Side-chain chemistry at a helical site on a bacterial oxidase-domain protein

A surface that mixes hydrophobic and charged groups makes two demands of a binder. Its nonpolar side chains must be covered closely enough to exclude water, while any charged or polar group covered along with them needs a new partner. The site considered here poses this problem on a bacterial protein annotated as containing a putative pyridoxamine 5'-phosphate oxidase domain. All structures and outcomes below are computed, not measured, with each effect on binding inferred from a model of the complex and an assessment of its interface.

The target sequence is: MGFRDFDQAEIEATLARERVVRIAFSGAGEQYLVPVFFAWHEGALWGLTTPGRKTQLAKANPAVAFQVDSSATTGPWEWSSVTGEGTFEFIEDPAAVGAFAPLLQARLADAPEWAQKALFERFARLGRVPFRITPTALFGRAHEQE

The starting design, a minibinder of 94 residues, is: GEEEVRRVAAEIKKLLEEANAVLEKGDNPKQKRFMRVGLGTFDDNPAAQEVVLEFLLNYFPIQEVPEEAKEILAKIRAKYEEFLAALKALAEEQ

In silico complex, binder last:
Amino acid sequence: MGFRDFDQAEIEATLARERVVRIAFSGAGEQYLVPVFFAWHEGALWGLTTPGRKTQLAKANPAVAFQVDSSATTGPWEWSSVTGEGTFEFIEDPAAVGAFAPLLQARLADAPEWAQKALFERFARLGRVPFRITPTALFGRAHEQE
Amino acid sequence: GEEEVRRVAAEIKKLLEEANAVLEKGDNPKQKRFMRVGLGTFDDNPAAQEVVLEFLLNYFPIQEVPEEAKEILAKIRAKYEEFLAALKALAEEQ
């Protein structure tokens, strides 16, 4: 049984476990796909990124596609993948930012020193953009050995 | 101005070194790593200092640290308020 579709519980388990999401931004004939750190929380993908091309595209067109998978851990032959569509939202409310900050801390606590340092330096140089993606569609699939 | 920001940052750095010394005596590798990276990043400029302090004060699980470290972190939080005020004042001068 090579391919298998996920139910909702398996989709949410994958989103809760993984820490990197690939987000596809688009607009005016452009497409831009980047990996971003995130946490699954209250039915949405929450994260902290930097200003740049992705945020310029999101301001013009908040509709995004995204993908999360396990292949960096499990290899190319057995893996779990969640794809989705949603709305990219800039979080400007301090109360909302404060509510999810501990989840980001929990995800960052395991990062090696070089990764934490790189994030601090990047955020200091470029700034910080809290965001939330509320899914409008989610689809999960696995490639497994029986 | 800039001198006030720098003076408050220097005071905070001394407190960060004190907190790190307390945490280095303990056996929580995540806390040690987080503080070590923060200290190593702290010196460069006010933006880096602000990021380090935001992450330390908002993302660091204070409730899980030794009591002596909690007292030092509370002092850092108070000085952070002075630091933010100094940054605001500097921005208004420009």

The site consists mainly of two target helices and the loop between them. The binder's second helix lies along the target from Ala109 to Phe120, while its third helix meets Leu48, Ala101, Gln105, Leu108, Phe120, Phe123, Ala124 and Arg128. Each design is made from the best one so far, called the reference, and is compared with it. All substitutions are in the binder.

The first design combines Asp44Glu with Ala47Glu and gives a predicted gain. Asp44, in the second helix, has no steady target contact, whereas the longer glutamate forms a salt bridge with the target's Lys117. In the third helix, Ala47 rests on the target's Ala124, which Glu47 only grazes, and the binder's Arg33 also loses contact with the target's Pro112. The new ion pair may outweigh the lost packing, although neither substitution is tested alone. Both are carried forward in the new reference.

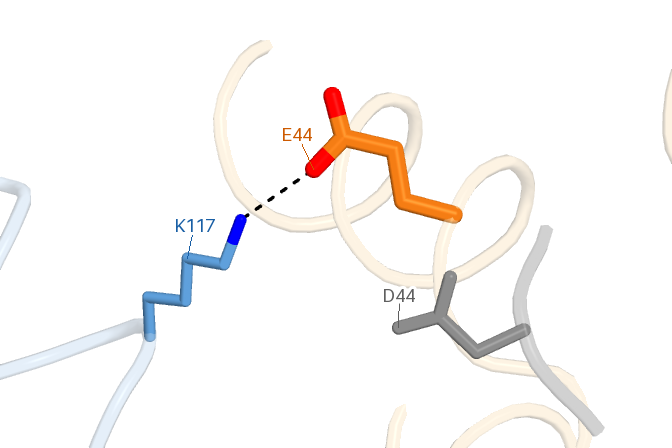
Asp44Glu beside the target's Lys117, with the old binder laid onto the new pose, the old side chain gray, the new one orange and target residues blue. These views use one predicted model apiece and draw its polar contacts as dashes; the discussion ignores those that don't recur across predictions.

Arg33Met brings a large predicted loss. In the reference, this second-helix arginine hydrogen-bonds to the backbone of the target's loop residue Ala111 and lies against Glu113 and Gln116. Methionine is also long and flexible, but its side chain has neither a charge nor a hydrogen-bond donor. The complex can no longer be modelled with confidence, which suggests that the loop needs a polar partner as well as a surface to pack against.

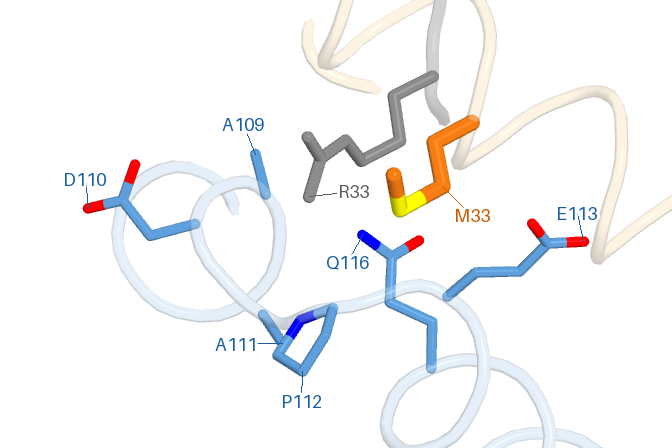
Arg33Met at the target's segment from Ala109 to Glu113, with Gln116 nearby.

Pairing Arg36Asp with Glu54Phe also produces a large predicted loss. The reference has a salt bridge from Arg36, in the second helix, to the target's Glu113, and another from Glu54, in the third, to the target's Arg128. Aspartate would set one acid against another, and phenylalanine cannot balance the arginine's charge. No reliable pose emerges, and the damage cannot be apportioned between the two substitutions.

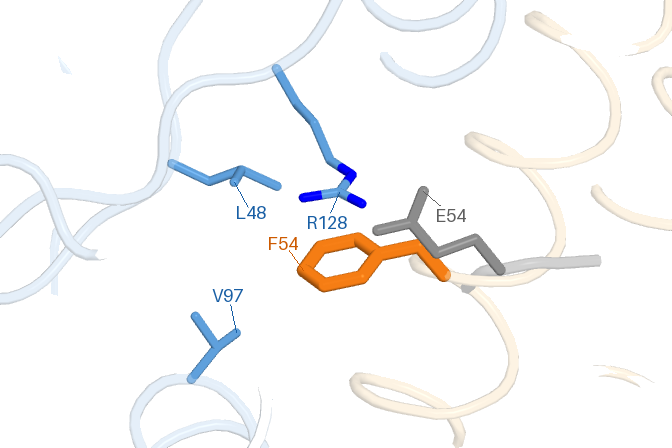
Glu54Phe with the target's Leu48, Val97 and Arg128.

A large predicted loss follows from Ala48Met together with Phe55Leu, both in the third helix. The binder's Ala48 only brushes the target's Phe120 and Ala124, while Phe55 packs into the hydrophobic patch formed by the target's Leu48, Phe120 and Phe123. Leucine may fill this patch less well than an aromatic ring, or methionine may be too bulky for its position. The variant's placement is too uncertain to distinguish these explanations.

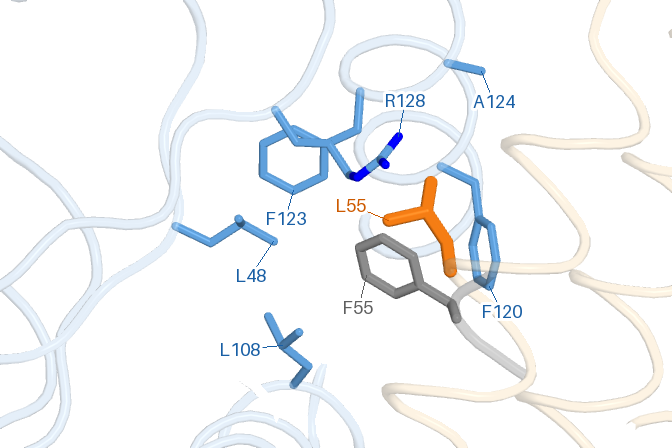
Phe55Leu among the target's Leu48, Leu108, Phe120, Phe123, Ala124 and Arg128.

Ile62Thr yields a large predicted gain. Isoleucine at this third-helix position makes no persistent contact with the target, but the smaller, more polar threonine packs against the target's Pro102. The effect extends to the second helix, where Phe34 acquires contacts with the target's Leu108, Ala109 and Gln116. A plausible reading is that threonine lets the binder settle more closely across the site, so that much of the benefit arises away from the substitution itself. This design becomes the reference, and subsequent designs retain all three of its substitutions.

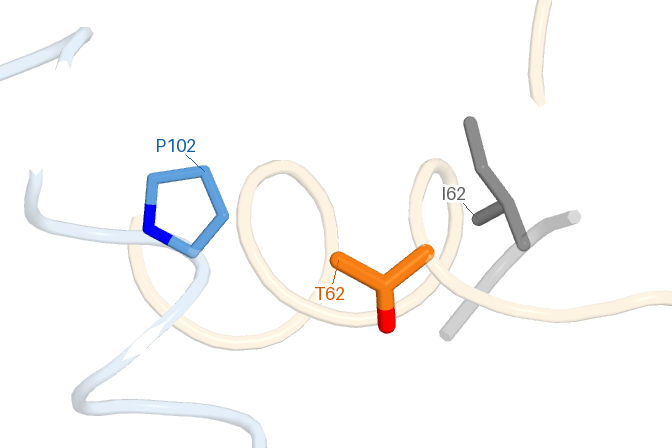
Ile62Thr next to the target's Pro102, with the old binder superposed on the new pose.

With Lys30Glu and Glu54Asn, the result is a predicted loss. Lys30, in the second helix, forms a salt bridge with the target's Asp110; glutamate touches Ala109 but brings a negative charge close to that aspartate. Asn54 hydrogen-bonds to the target's Arg128, in place of the glutamate's salt bridge and packing, and the binder's Val51 loses contact with the same arginine. Both substitutions reduce charge complementarity, so either or both could be responsible.

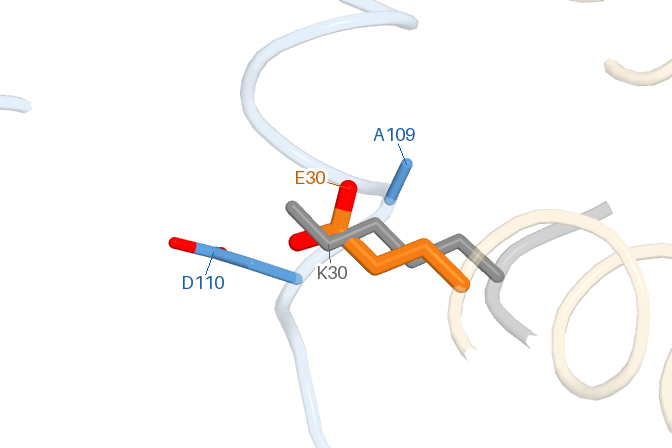
Lys30Glu facing the target's Ala109 and Asp110.

Phe34Tyr adds only a hydroxyl group, yet causes a large predicted loss. The reference phenylalanine sits against the target's Leu108, Ala109, Gln116 and Phe120, and with tyrosine the binder has no dependable modelled position. The likely explanation is that this snug, largely nonpolar space has too little room for the hydroxyl, or cannot repay the cost of removing it from water.

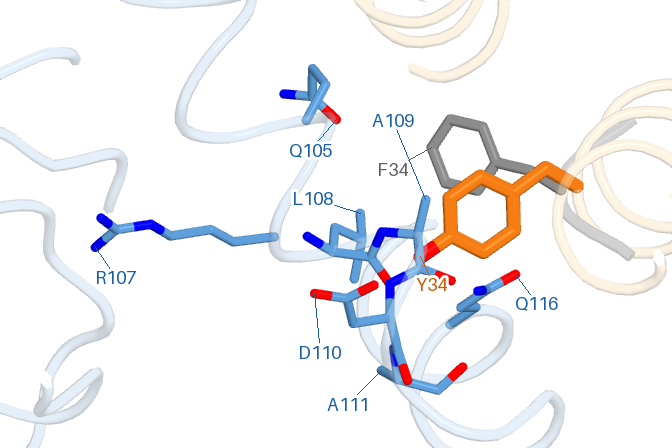
Phe34Tyr near the target's Leu108, Ala109 and Gln116, with the variant laid onto the earlier design's pose.

Asn58Ser leaves predicted binding essentially unchanged. Both side chains touch the target's Ala101 from the third helix, although the binder's Glu54 no longer packs against the target's Arg128 in the variant. A small polar residue appears sufficient here, with no particular need for the amide. The reference keeps Asn58.

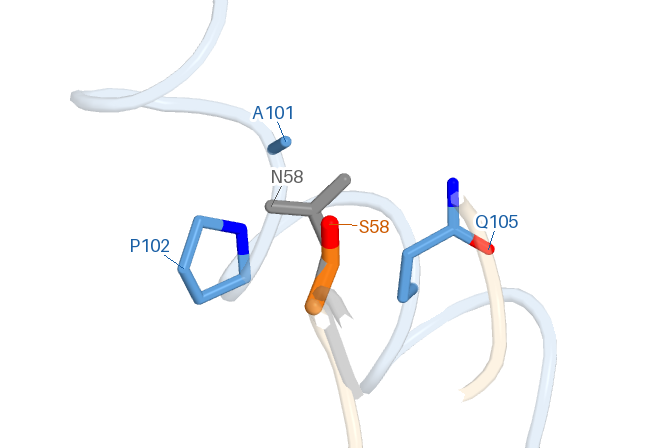
Asn58Ser beside the target's Ala101, Pro102 and Gln105.

At the same position, Asn58Thr leads to a large predicted loss. Threonine scarcely reaches the target's Ala101, and the surrounding contacts rearrange. The binder's Leu56 now meets the target's Phe120, and Tyr59 meets the target's Leu48 and Ala101, but Phe34 leaves Leu108 and Ala109, and Phe55 leaves Gln105. Since asparagine and serine are both accommodated, threonine's branching next to the backbone may be what shifts the binder. The new contacts evidently do not compensate for those lost.

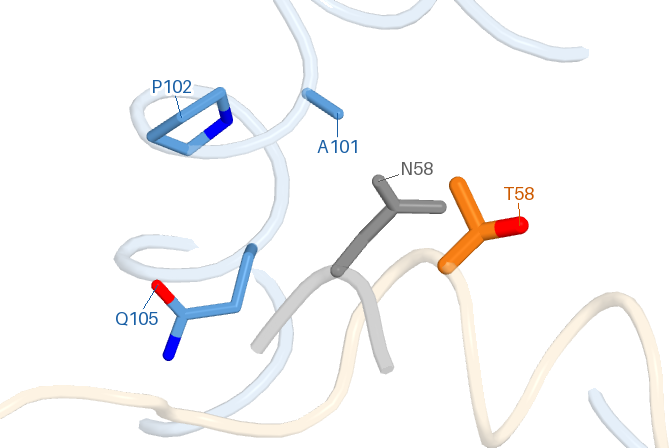
Asn58Thr with the target's Ala101, Pro102 and Gln105.

The combination of Arg33Lys and Phe34Gln incurs a large predicted loss. Lysine preserves the hydrogen bonds that arginine makes in this reference to the backbone of the target's Ala109 and Ala111, but not its packing on Glu113 and Gln116. Glutamine exchanges the ring's extensive nonpolar contacts for a hydrogen bond to Gln116. The binder's Val52 and Glu54 also stop packing on the target's Phe120 and Arg128, respectively. Hydrogen bonds alone seem unable to replace this packing, though the share due to each substitution is unknown.

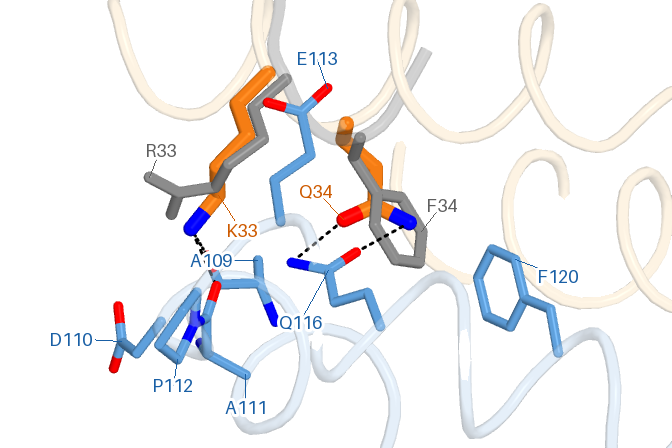
Arg33Lys and Phe34Gln along the target's Ala109 to Glu113, with Gln116 and Phe120.

For Arg33Thr, the predicted loss is again large. Threonine still touches the target's Glu113, but loses Gln116 and the hydrogen bonds to the Ala109 and Ala111 backbone. The neighbouring Phe34 withdraws from the target's Leu108, Ala109 and Gln116, despite new contacts in the third helix from Leu56 to the target's Phe120, Asn58 to Gln105 and Tyr59 to Leu48. Taken with the methionine and lysine designs, this suggests that arginine suits the position because it combines reach, hydrogen-bond donors and a broad packing surface.

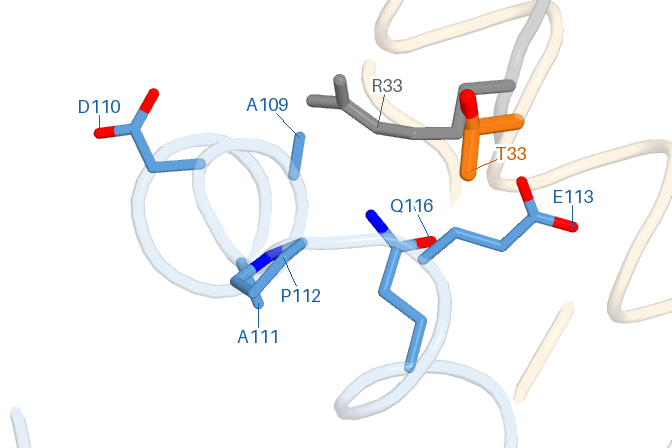
Arg33Thr opposite the target's Ala109, Ala111, Glu113 and Gln116.

Val37Glu results in a large predicted loss. From the second helix, valine packs against the target's Glu113, Gln116, Lys117 and Phe120. Glutamate keeps these contacts except that with Gln116, but places its carboxylate near Glu113 and forms no salt bridge with Lys117. Repulsion and the cost of partly burying a charge probably account for the result. Although charged residues border this position, it appears better served by a nonpolar side chain.

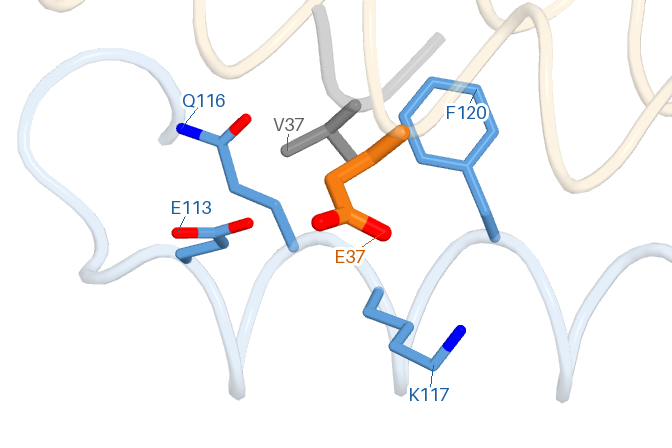
Val37Glu among the target's Glu113, Gln116, Lys117 and Phe120.

Combining Phe34Tyr with Tyr59Ser gives a large predicted loss. The reference Tyr59, in the third helix, covers the target's Gln105, Ala106 and Ala109, next to the surface occupied by Phe34. Serine is too small to cover the same area, and the design has no credible pose. Because Phe34Tyr has this effect by itself, the comparison says little about position 59, except that shrinking it does not rescue tyrosine at position 34.

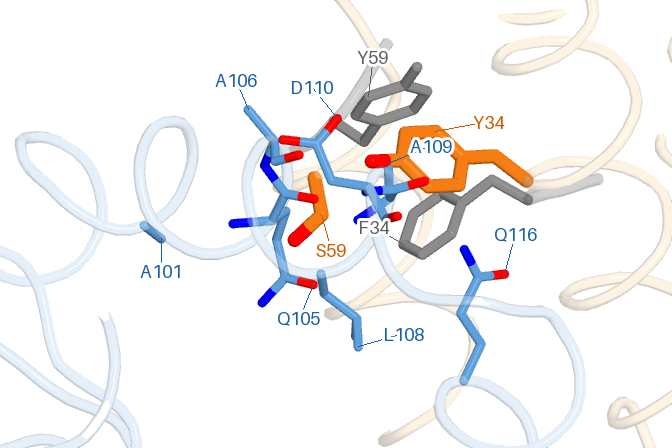
Phe34Tyr and Tyr59Ser near the target's Gln105, Ala106, Leu108, Ala109 and Gln116, with the variant placed on the earlier design's pose.

A large predicted loss accompanies Lys30Leu. Leucine packs on the target's Ala109 but gives up the salt bridge to Asp110. Contacts also disappear between the binder's Arg33, Phe34 and Glu54 and the target's Gln116, Ala109 and Arg128, respectively. Both replacements tried at position 30 remove the positive charge, which supports a role for the ion pair, although the contacts do not clearly explain why leucine fares worse than the design containing glutamate.

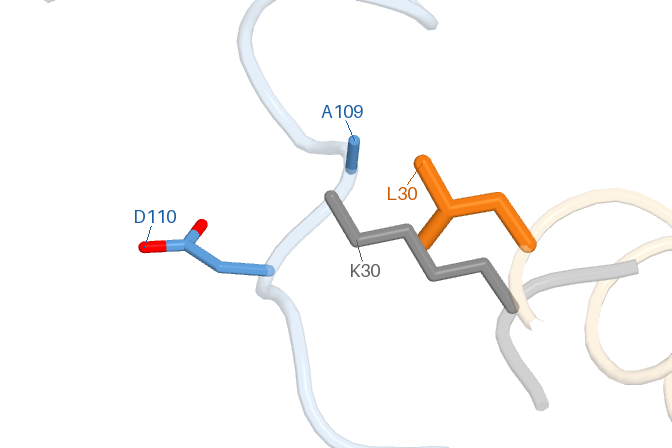
Lys30Leu beside the target's Ala109 and Asp110.

Val37Ala and Tyr59Gly together carry a large predicted loss. Alanine still meets the target's Gln116, Lys117 and Phe120, but not Glu113. Glycine makes a backbone hydrogen bond to Gln105, without the tyrosine's packing on Gln105, Ala106 and Ala109. The binder's Arg33 trades its contact with the target's Gln116 for one with Pro112, and Arg36 packs on Glu113, while Phe34 loses Leu108 and Ala109. Reduced packing is a likely cause, and glycine may also destabilize the helix, but the substitutions cannot be judged separately.

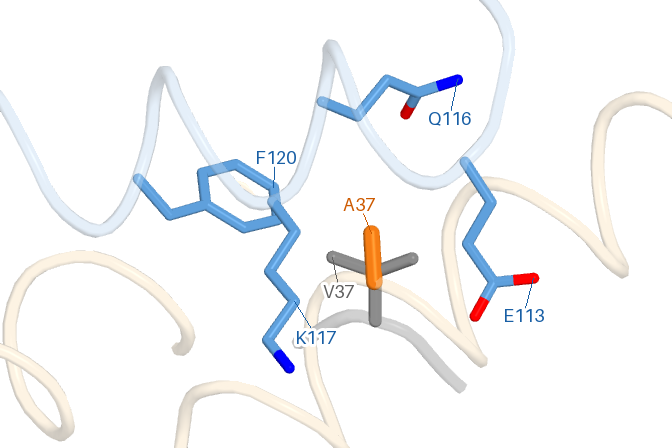
Val37Ala with the target's Glu113, Gln116, Lys117 and Phe120.

Glu2Lys makes no appreciable difference to predicted binding. The position is in the binder's first helix, and neither residue has a steady contact with the target. Reversing a charge away from the interface seems to matter little, and the reference is retained.

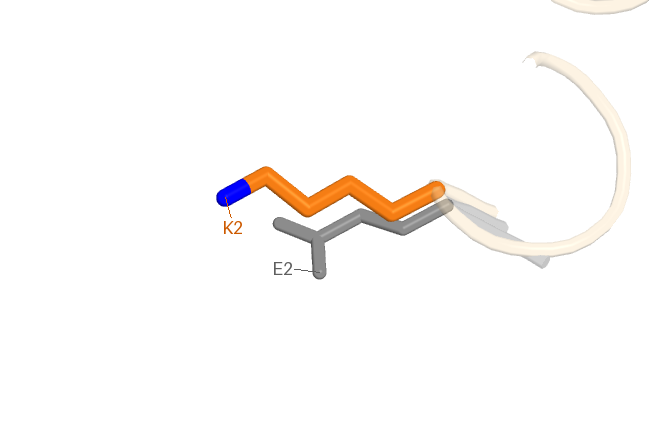
Glu2Lys, with no target residue close enough to be drawn.

The best design overall therefore carries Asp44Glu, Ala47Glu and Ile62Thr. Its interface is modelled with confidence and represents a large predicted gain over the start. In this model, Glu44 lies near the target's like-charged Glu121 and no longer shows the salt bridge to Lys117, so that ion pair should be regarded as uncertain.

Its sequence is: GEEEVRRVAAEIKKLLEEANAVLEKGDNPKQKRFMRVGLGTFDENPEAQEVVLEFLLNYFPTQEVPEEAKEILAKIRAKYEEFLAALKALAEEQ

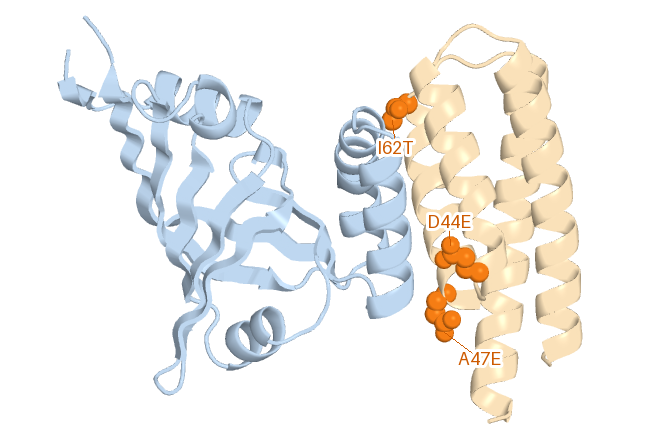
The final complex, with the target pale blue, the binder pale orange and side chains that differ from the start shown as orange spheres.

For this target, the predictions favor a closely packed nonpolar centre bordered by complementary charges. The clearest requirements are phenylalanine at binder position 34, against the target's Leu108, Ala109, Gln116 and Phe120; a compact hydrophobic residue such as valine at 37; and arginine at 33, hydrogen-bonding to the Ala109 and Ala111 backbone. Phe55 on the target's Leu48, Phe120 and Phe123, and Tyr59 over Gln105 and Ala106, extend the packing, although both are changed only alongside other residues. Threonine is favored at 62, beside Pro102, and asparagine or serine at 58.

Around this centre, the models favor lysine at 30 for the target's Asp110 and, on the evidence of paired substitutions, arginine at 36 for Glu113 and glutamate at 54 for Arg128, which the binder's Glu50 also engages. They disfavor acidic side chains facing Asp110 or Glu113, polar groups at 34, threonine at 58, and substitutions that draw Phe34 away from Leu108 and Ala109, even when new contacts form elsewhere.